Minibinder design against a histidine kinase from Pseudomonadota

The surface that this binder covers on its target, a histidine kinase from Pseudomonadota, consists of two helical stretches and the short loop between them. It mixes aliphatic side chains with polar and charged ones. The binder is a 70-residue miniprotein that lays its first two helices and their connecting loop against this surface.

Target sequence, possibly a single domain of the kinase: MTRYLVSEENPSGRKLEDILLELRADVLLRCTKISHDLRPEALHVLANNVKVLEHLTEAIELAQDSSHLLNRAFGPSQADKGGPPRIGEA

Starting binder sequence: SKRTLIELLLELAEVLKGNPKAQRIIYAKALKRLEEEGEDEEEYEKIYEDAVEVFGGSEEEFDEWVEENF

Folding the sequences together gives this model.
Amino acid sequence: MTRYLVSEENPSGRKLEDILLELRADVLLRCTKISHDLRPEALHVLANNVKVLEHLTEAIELAQDSSHLLNRAFGPSQADKGGPPRIGEA
Amino acid sequence: SKRTLIELLLELAEVLKGNPKAQRIIYAKALKRLEEEGEDEEEYEKIYEDAVEVFGGSEEEFDEWVEENF
């Protein structure tokens, strides 16, 4: 089973905000590929993907805020150094 | 931030030059986010002017389109 997020069970995983940033970039690139398509179906997909960009941006902000709060409360995460993850790094 | 989203949308609108039906979707979303923030009316007006120009109609027609579709 493949897991995305860094955790004790998946120490080679990645931080939530880093994955979300990459996904947002990919969605943005996908939006640029509709530049020549005027069909209503393509425009509907574009509108959905713009909403996805919005939701990803909000999710990134929440993930970054959580990381900031944990750093201030408990010190920097040790997960990227092979240590156990903290609350919010599941 | 909401600020970051608006910047992404404006960049996307620039990339989508030549597809005004796509651009108006982008501009409508950007204007809606600016309205929710309630902070920079001068920027809102500038983007609004660009959106109406791309739409190719009157301000009233653009507003009606936004209300019906967003």

All structures and effects on binding described here are predicted by computation, and none was measured in a laboratory. Each trial makes one or two swaps in the incumbent, the best binder design up to that point.

Trial 1 makes the swaps T4Y and L8D, and predicted affinity is about unchanged. Both sit in the binder's first helix. T4 only grazes target R24, whereas the tyrosine rests against target R24 and T57. At position 8, leucine's packing on target R24 becomes a salt bridge from aspartate, which also touches target L28. Binder S1 loses its backbone hydrogen bond to target E61, so gains and losses may cancel. The starting design remains the incumbent.

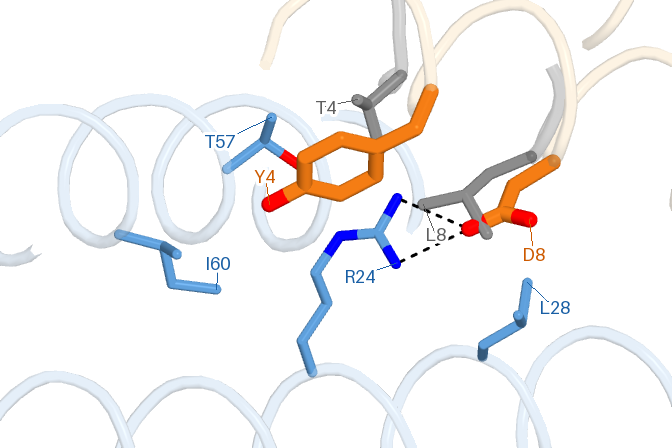
T4Y and L8D, with old side chains in gray, new ones in orange, and target R24, L28, T57 and I60 in blue. In every panel, a dashed line is a polar contact in that particular model; a bond that most other predictions lack is treated as absent in the text.

Trial 2 combines L5F and K29F, and the pair is computed to be favorable. In the first helix, position 5 keeps target L53 and E54 and trades T57 for V50. In the second, K29 gives up a salt bridge with target E54, and the ring replacing it lies on target A47, V50 and K51. Binder R33 also loses its salt bridge with target E58. Covering this largely nonpolar patch with rings seems to outweigh the lost charge pairs, though neither swap can be credited alone. Both are carried forward.

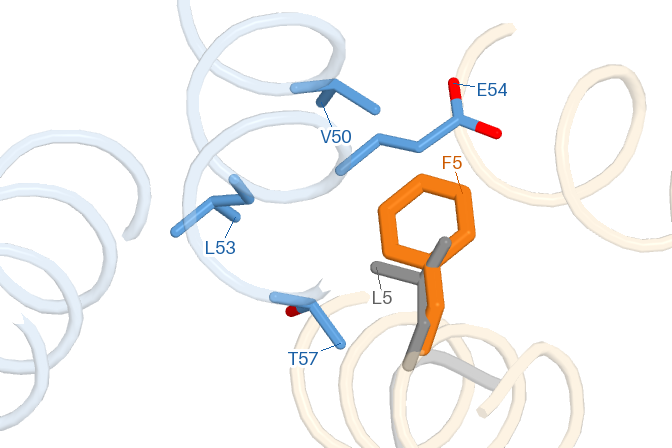
L5F beside target V50, L53, E54 and T57.

Trial 3 introduces L16Y, which is expected to enhance affinity greatly. The leucine, near the end of the first helix, touches target T32, I34 and S35. Tyrosine leaves T32, keeps the other two, adds target C31 and L46, and hydrogen-bonds to the C31 backbone. The longer side chain thus reaches both target helices, a likely source of the gain. Binder F5, L9 and N19 also pick up packing on target T57, V50 and L38, respectively. The incumbent now carries L5F, L16Y and K29F.

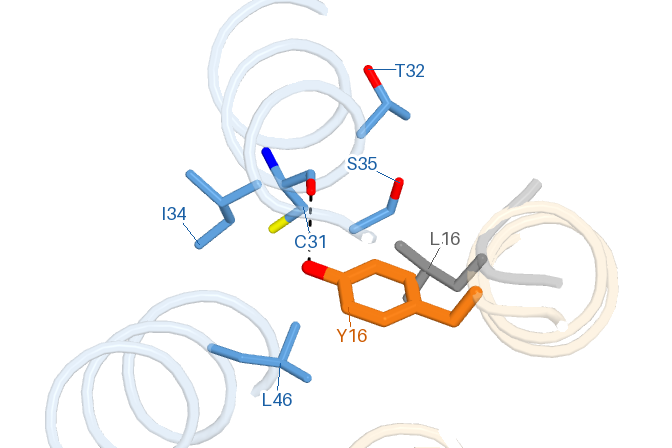
L16Y among target C31, T32, I34, S35 and L46.

Trial 4 pairs F5A with I25M, and predicted affinity is lower. In the incumbent, F5 covers target L53, E54 and T57, of which alanine reaches only T57. Methionine in the second helix keeps isoleucine's contacts with target L43 and A47 and adds L46. The missing ring is the more plausible cause, although the swaps are not separated. Neither is kept.

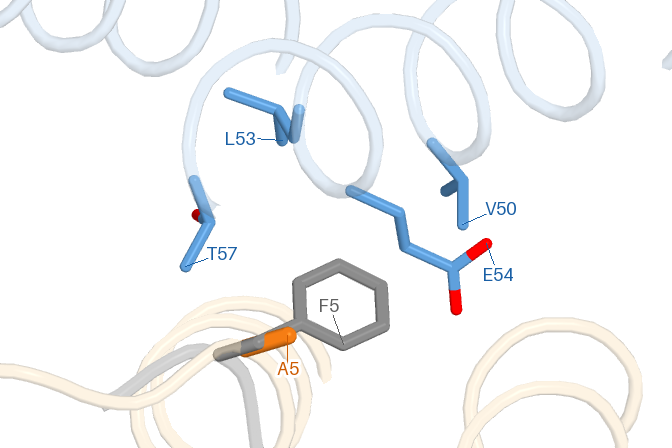
F5A with target V50, L53, E54 and T57.

Trial 5, with F5N and N19Y, is computed to be strongly unfavorable. The variant cannot be placed reliably on the target, so its contacts are unknown. It replaces the ring at position 5 with a small polar group and removes the binder's loop asparagine, which hydrogen-bonds to the backbone of target S35 and D37 and leans on L38. Either loss could matter, and the incumbent stays.

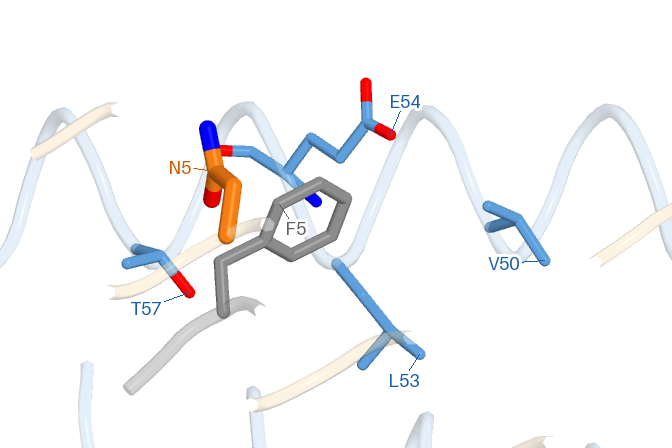
F5N and target V50, L53, E54 and T57.

Trial 6 tests K2R, which leaves predicted affinity essentially level. Binder K2 has a backbone hydrogen bond to target E61, while the arginine makes no lasting contact. That bond near the binder's tip appears to contribute little. The swap is not adopted.

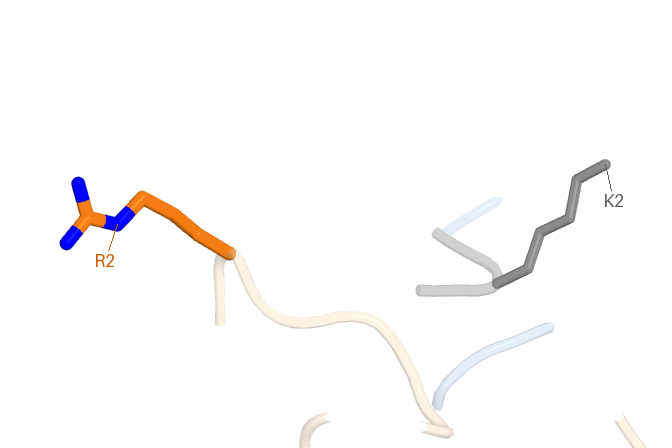
K2R, with the old binder laid onto the new pose and no target residue near enough to draw.

Trial 7 makes the swap F5K, and the result is expected to be a weaker binder. Lysine still lies along target E54 and T57 and forms a salt bridge with E58, but it misses L53. Other contacts shift too: binder R33 loses its own bridge to target E58, and binder L12 comes off target L28. This single swap suggests that a broad nonpolar ring is worth more here than a new charge pair. F5 stays.

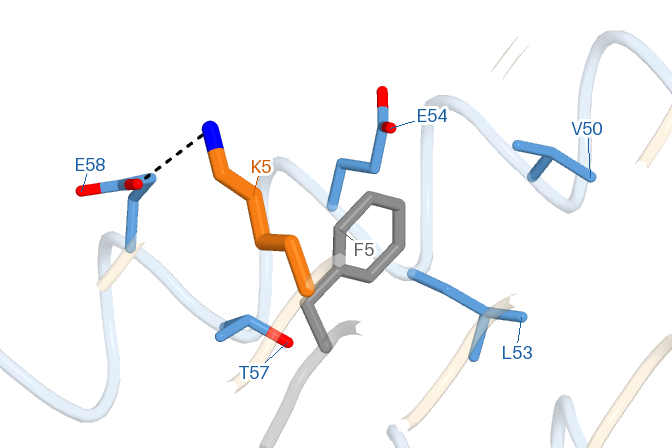
F5K near target V50, L53, E54, T57 and E58.

Trial 8 tries R3K, which is computed to be neutral. Binder R3 has no consistent partner on the target, and the lysine shows a backbone hydrogen bond to target R24. The charge is conserved and the added bond brings no evident benefit, so the incumbent is retained.

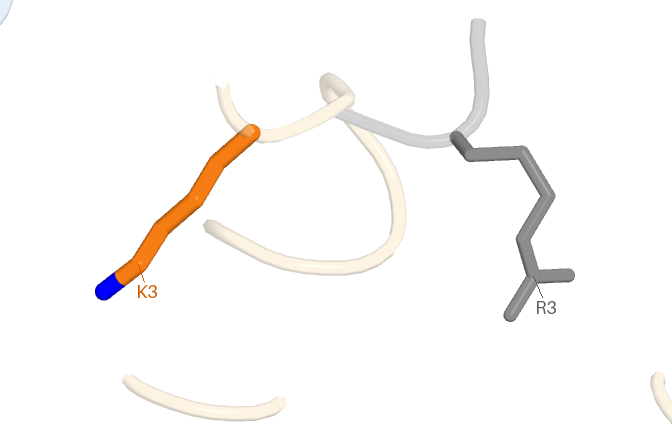
R3K, with the old binder superimposed on the new pose and no target residue within drawing range.

Trial 9 combines Y16F and A22G, and the variant is about equal to the incumbent by the score. Phenylalanine loses both the hydrogen bond and the packing with target C31 but holds on to I34, S35 and L46. Glycine in the second helix, like alanine before it, only brushes target L43 and L46. Unless the swaps offset each other, the ring supplies most of the value of Y16 and the hydroxyl is dispensable. Neither swap is carried forward.

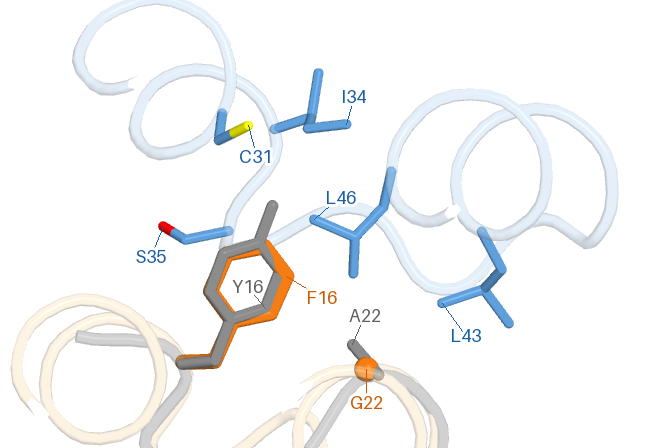
Y16F and A22G with target C31, I34, S35, L43 and L46.

Trial 10 brings in Y16A and N19K, which together are expected to reduce affinity. Alanine gives up the tyrosine's packing and merely skims target S35 and H36. Lysine rests on target H36 without the asparagine's hydrogen bonds to the loop backbone. The binder seems to resettle, as its V15 gains a backbone hydrogen bond to target H36 and its I26 leaves target L46. The loss cannot be divided between the swaps, and both are dropped.

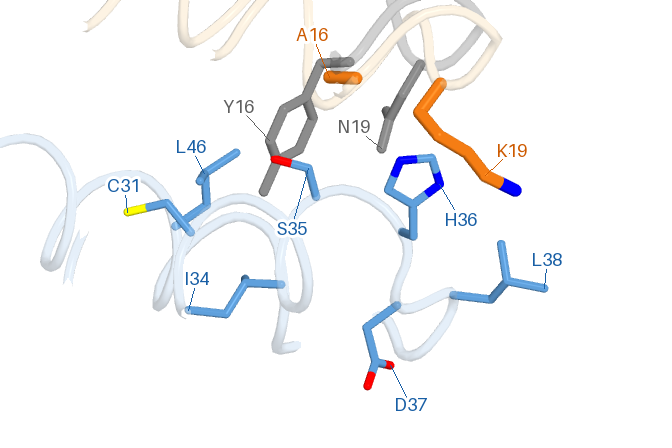
Y16A and N19K among target C31, I34, S35, H36, D37, L38 and L46.

Trial 11 makes L12D and A22L, and predicted affinity is much lower. No dependable bound arrangement emerges. In the incumbent, L12 sits on target L28 and C31, where an aspartate would probably have to shed water without finding a partner for its charge. Leucine at binder position 22 may also be too large for the space beside target L43 and L46. The incumbent is unchanged.

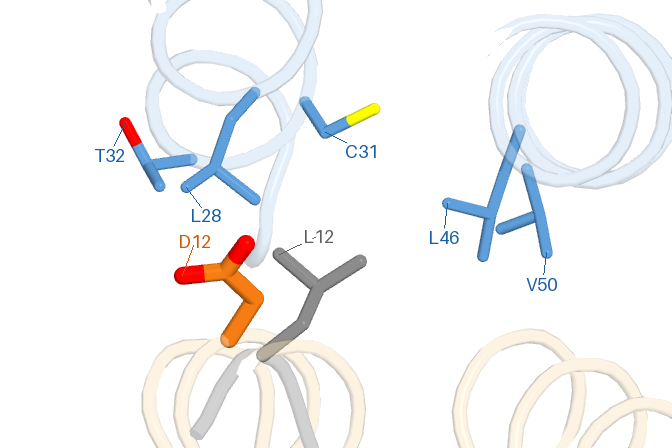
L12D, with the variant laid onto the earlier design's pose beside target L28, C31, T32, L46 and V50.

Trial 12 tests Y16T, which is far inferior by the score. Of the tyrosine's partners, threonine keeps only target S35. Packing loosens elsewhere as well, with binder F5, L9 and I25 losing target T57, V50 and A47, respectively. A short side chain apparently cannot span the target helices as a ring does. The contacts do not explain why this costs more than the alanine-containing pair in trial 10. Y16 stays.

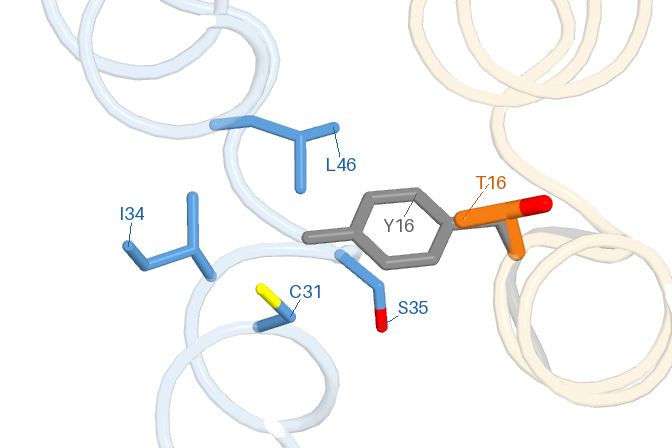
Y16T next to target C31, I34, S35 and L46.

Trial 13 pairs V15Y with N19S and is expected to give a much weaker binder. Position 15 touches target T32 as either valine or tyrosine. Serine still meets target L38 but makes neither hydrogen bond to the backbone of S35 and D37, perhaps because it is too short. Binder Y16 also loses its packing on target C31. The missing bonds are a plausible cause, though added bulk at position 15 may contribute. Both swaps are set aside.

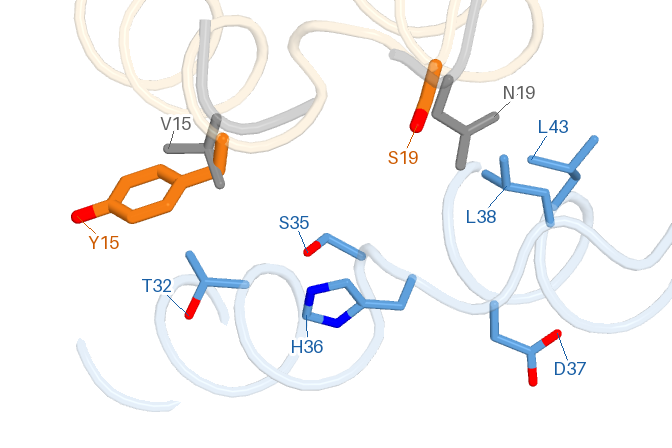
V15Y and N19S with target T32, S35, H36, D37, L38 and L43.

Trial 14 introduces A22V, which is computed to be highly unfavorable. Alanine has only glancing contact with target L43 and L46, yet with valine the binder has no trustworthy placement. Glycine is tolerated in trial 9 and the leucine variant in trial 11 also cannot be placed, so the likely reading is that only a small residue fits. Whether extra bulk would crowd the target or the binder's own fold is unresolved. A22 is retained.

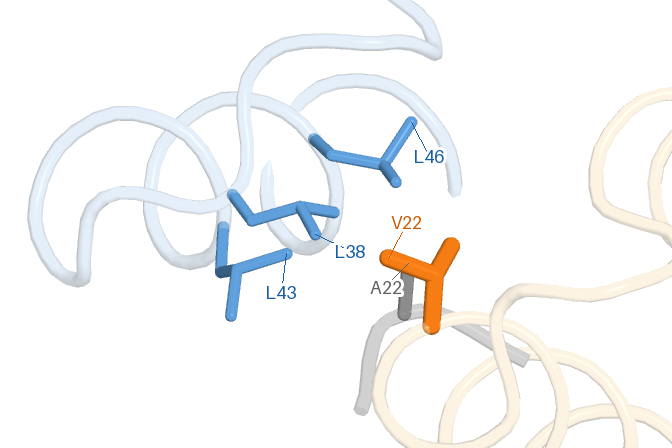
A22V beside target L38, L43 and L46.

Trial 15 combines S1R and N19W, and predicted affinity is far lower. Binder S1 hardly reaches target T57 and E61, and arginine finds no stable contact. Tryptophan touches target L38 but lacks the asparagine's hydrogen bonds, while binder L9, Y16 and I26 lose packing on target V50, C31 and L46, respectively. Position 19 is the likelier source, since position 1 has so little to lose. The incumbent stands.

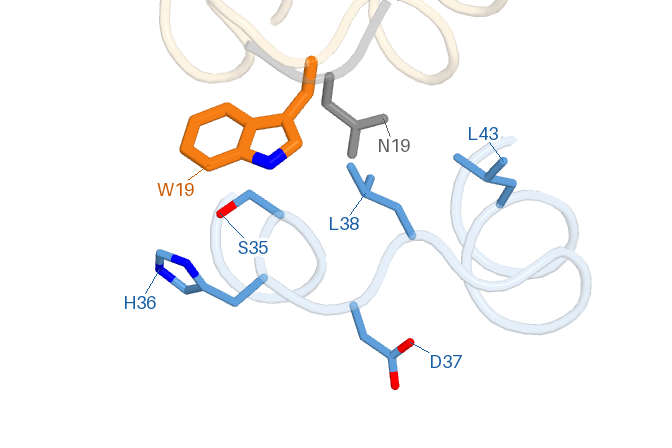
N19W near target S35, H36, D37, L38 and L43.

Trial 16 makes F5Y and F29L, with no appreciable change in predicted affinity. Tyrosine preserves the ring's contacts with target L53, E54 and T57 and adds V50. Leucine keeps target V50 but not A47 or K51. Both swaps may be tolerated, or a gain at one position may mask a loss at the other. Neither is adopted.

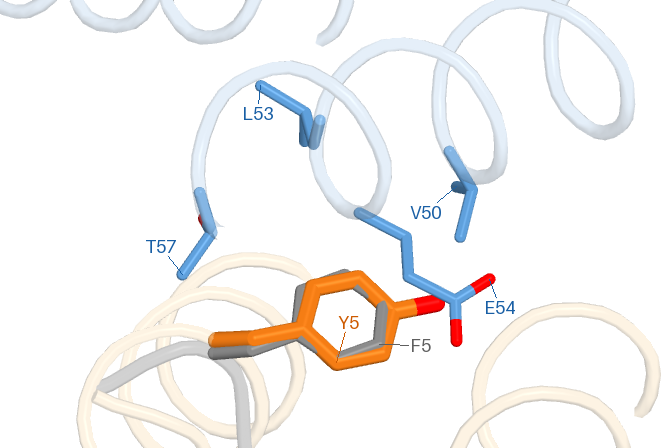
F5Y alongside target V50, L53, E54 and T57.

Trial 17 tries V15T with N19R, and the variant is inferior by the score. Threonine, similar in shape to valine, stays on target T32. Arginine hydrogen-bonds to target S35, including its backbone, and lies against S35, H36 and L38. However, the bond to the target D37 backbone is gone, as is the packing of binder Y16 on target C31. The new contacts may be a poor substitute for asparagine's compact fit, although V15T could share in the loss. The incumbent remains.

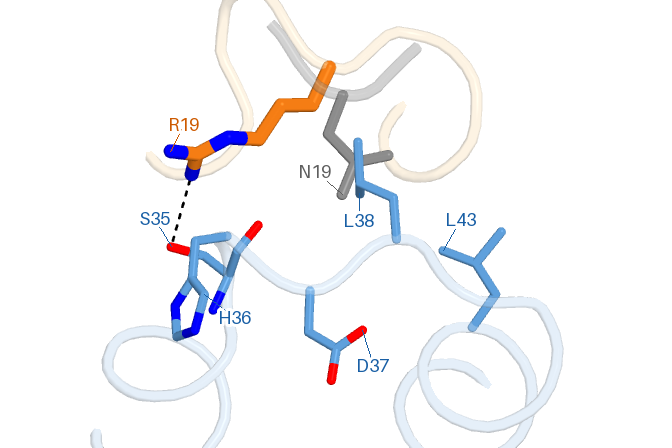
N19R with target S35, H36, D37, L38 and L43.

The best design overall is the one from trial 3, which carries L5F, L16Y and K29F. Its interface is modelled with confidence, and its predicted affinity is much higher than that of the starting design.

Final binder sequence: SKRTFIELLLELAEVYKGNPKAQRIIYAFALKRLEEEGEDEEEYEKIYEDAVEVFGGSEEEFDEWVEENF

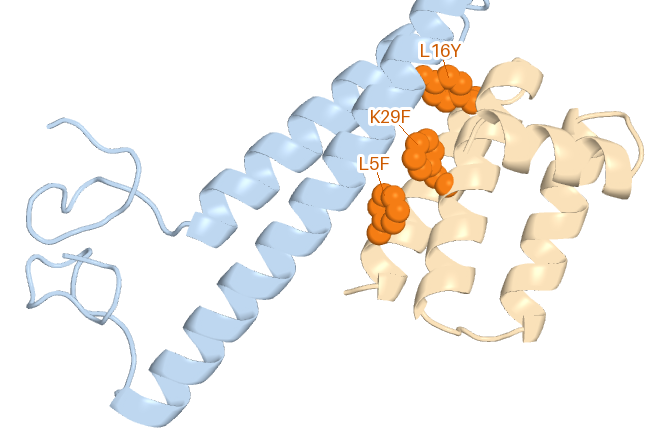
The whole final complex, with the target in pale blue, the binder in pale orange, and the side chains changed by L5F, L16Y and K29F as orange spheres.

Against this target, the predictions most clearly favor an aromatic ring at binder position 16, reaching target I34, S35 and L46, and either tyrosine or phenylalanine appears to serve. They also favor a ring at position 5, over target L53, E54 and T57, together with a nonpolar side chain at position 29 against target V50. In the binder's loop they favor asparagine at position 19, bonded to the backbone of target S35 and D37. Every variant lacking it fares worse, although each also carries another swap. Position 22 is best kept as small as alanine, and position 12, on thinner evidence, nonpolar.

The changes to avoid, by these predictions, are short side chains at position 16, small residues or lysine at position 5, and added bulk at position 22. The swaps that add a salt bridge or exchange basic residues near the binder's N-terminus bring no predicted gain.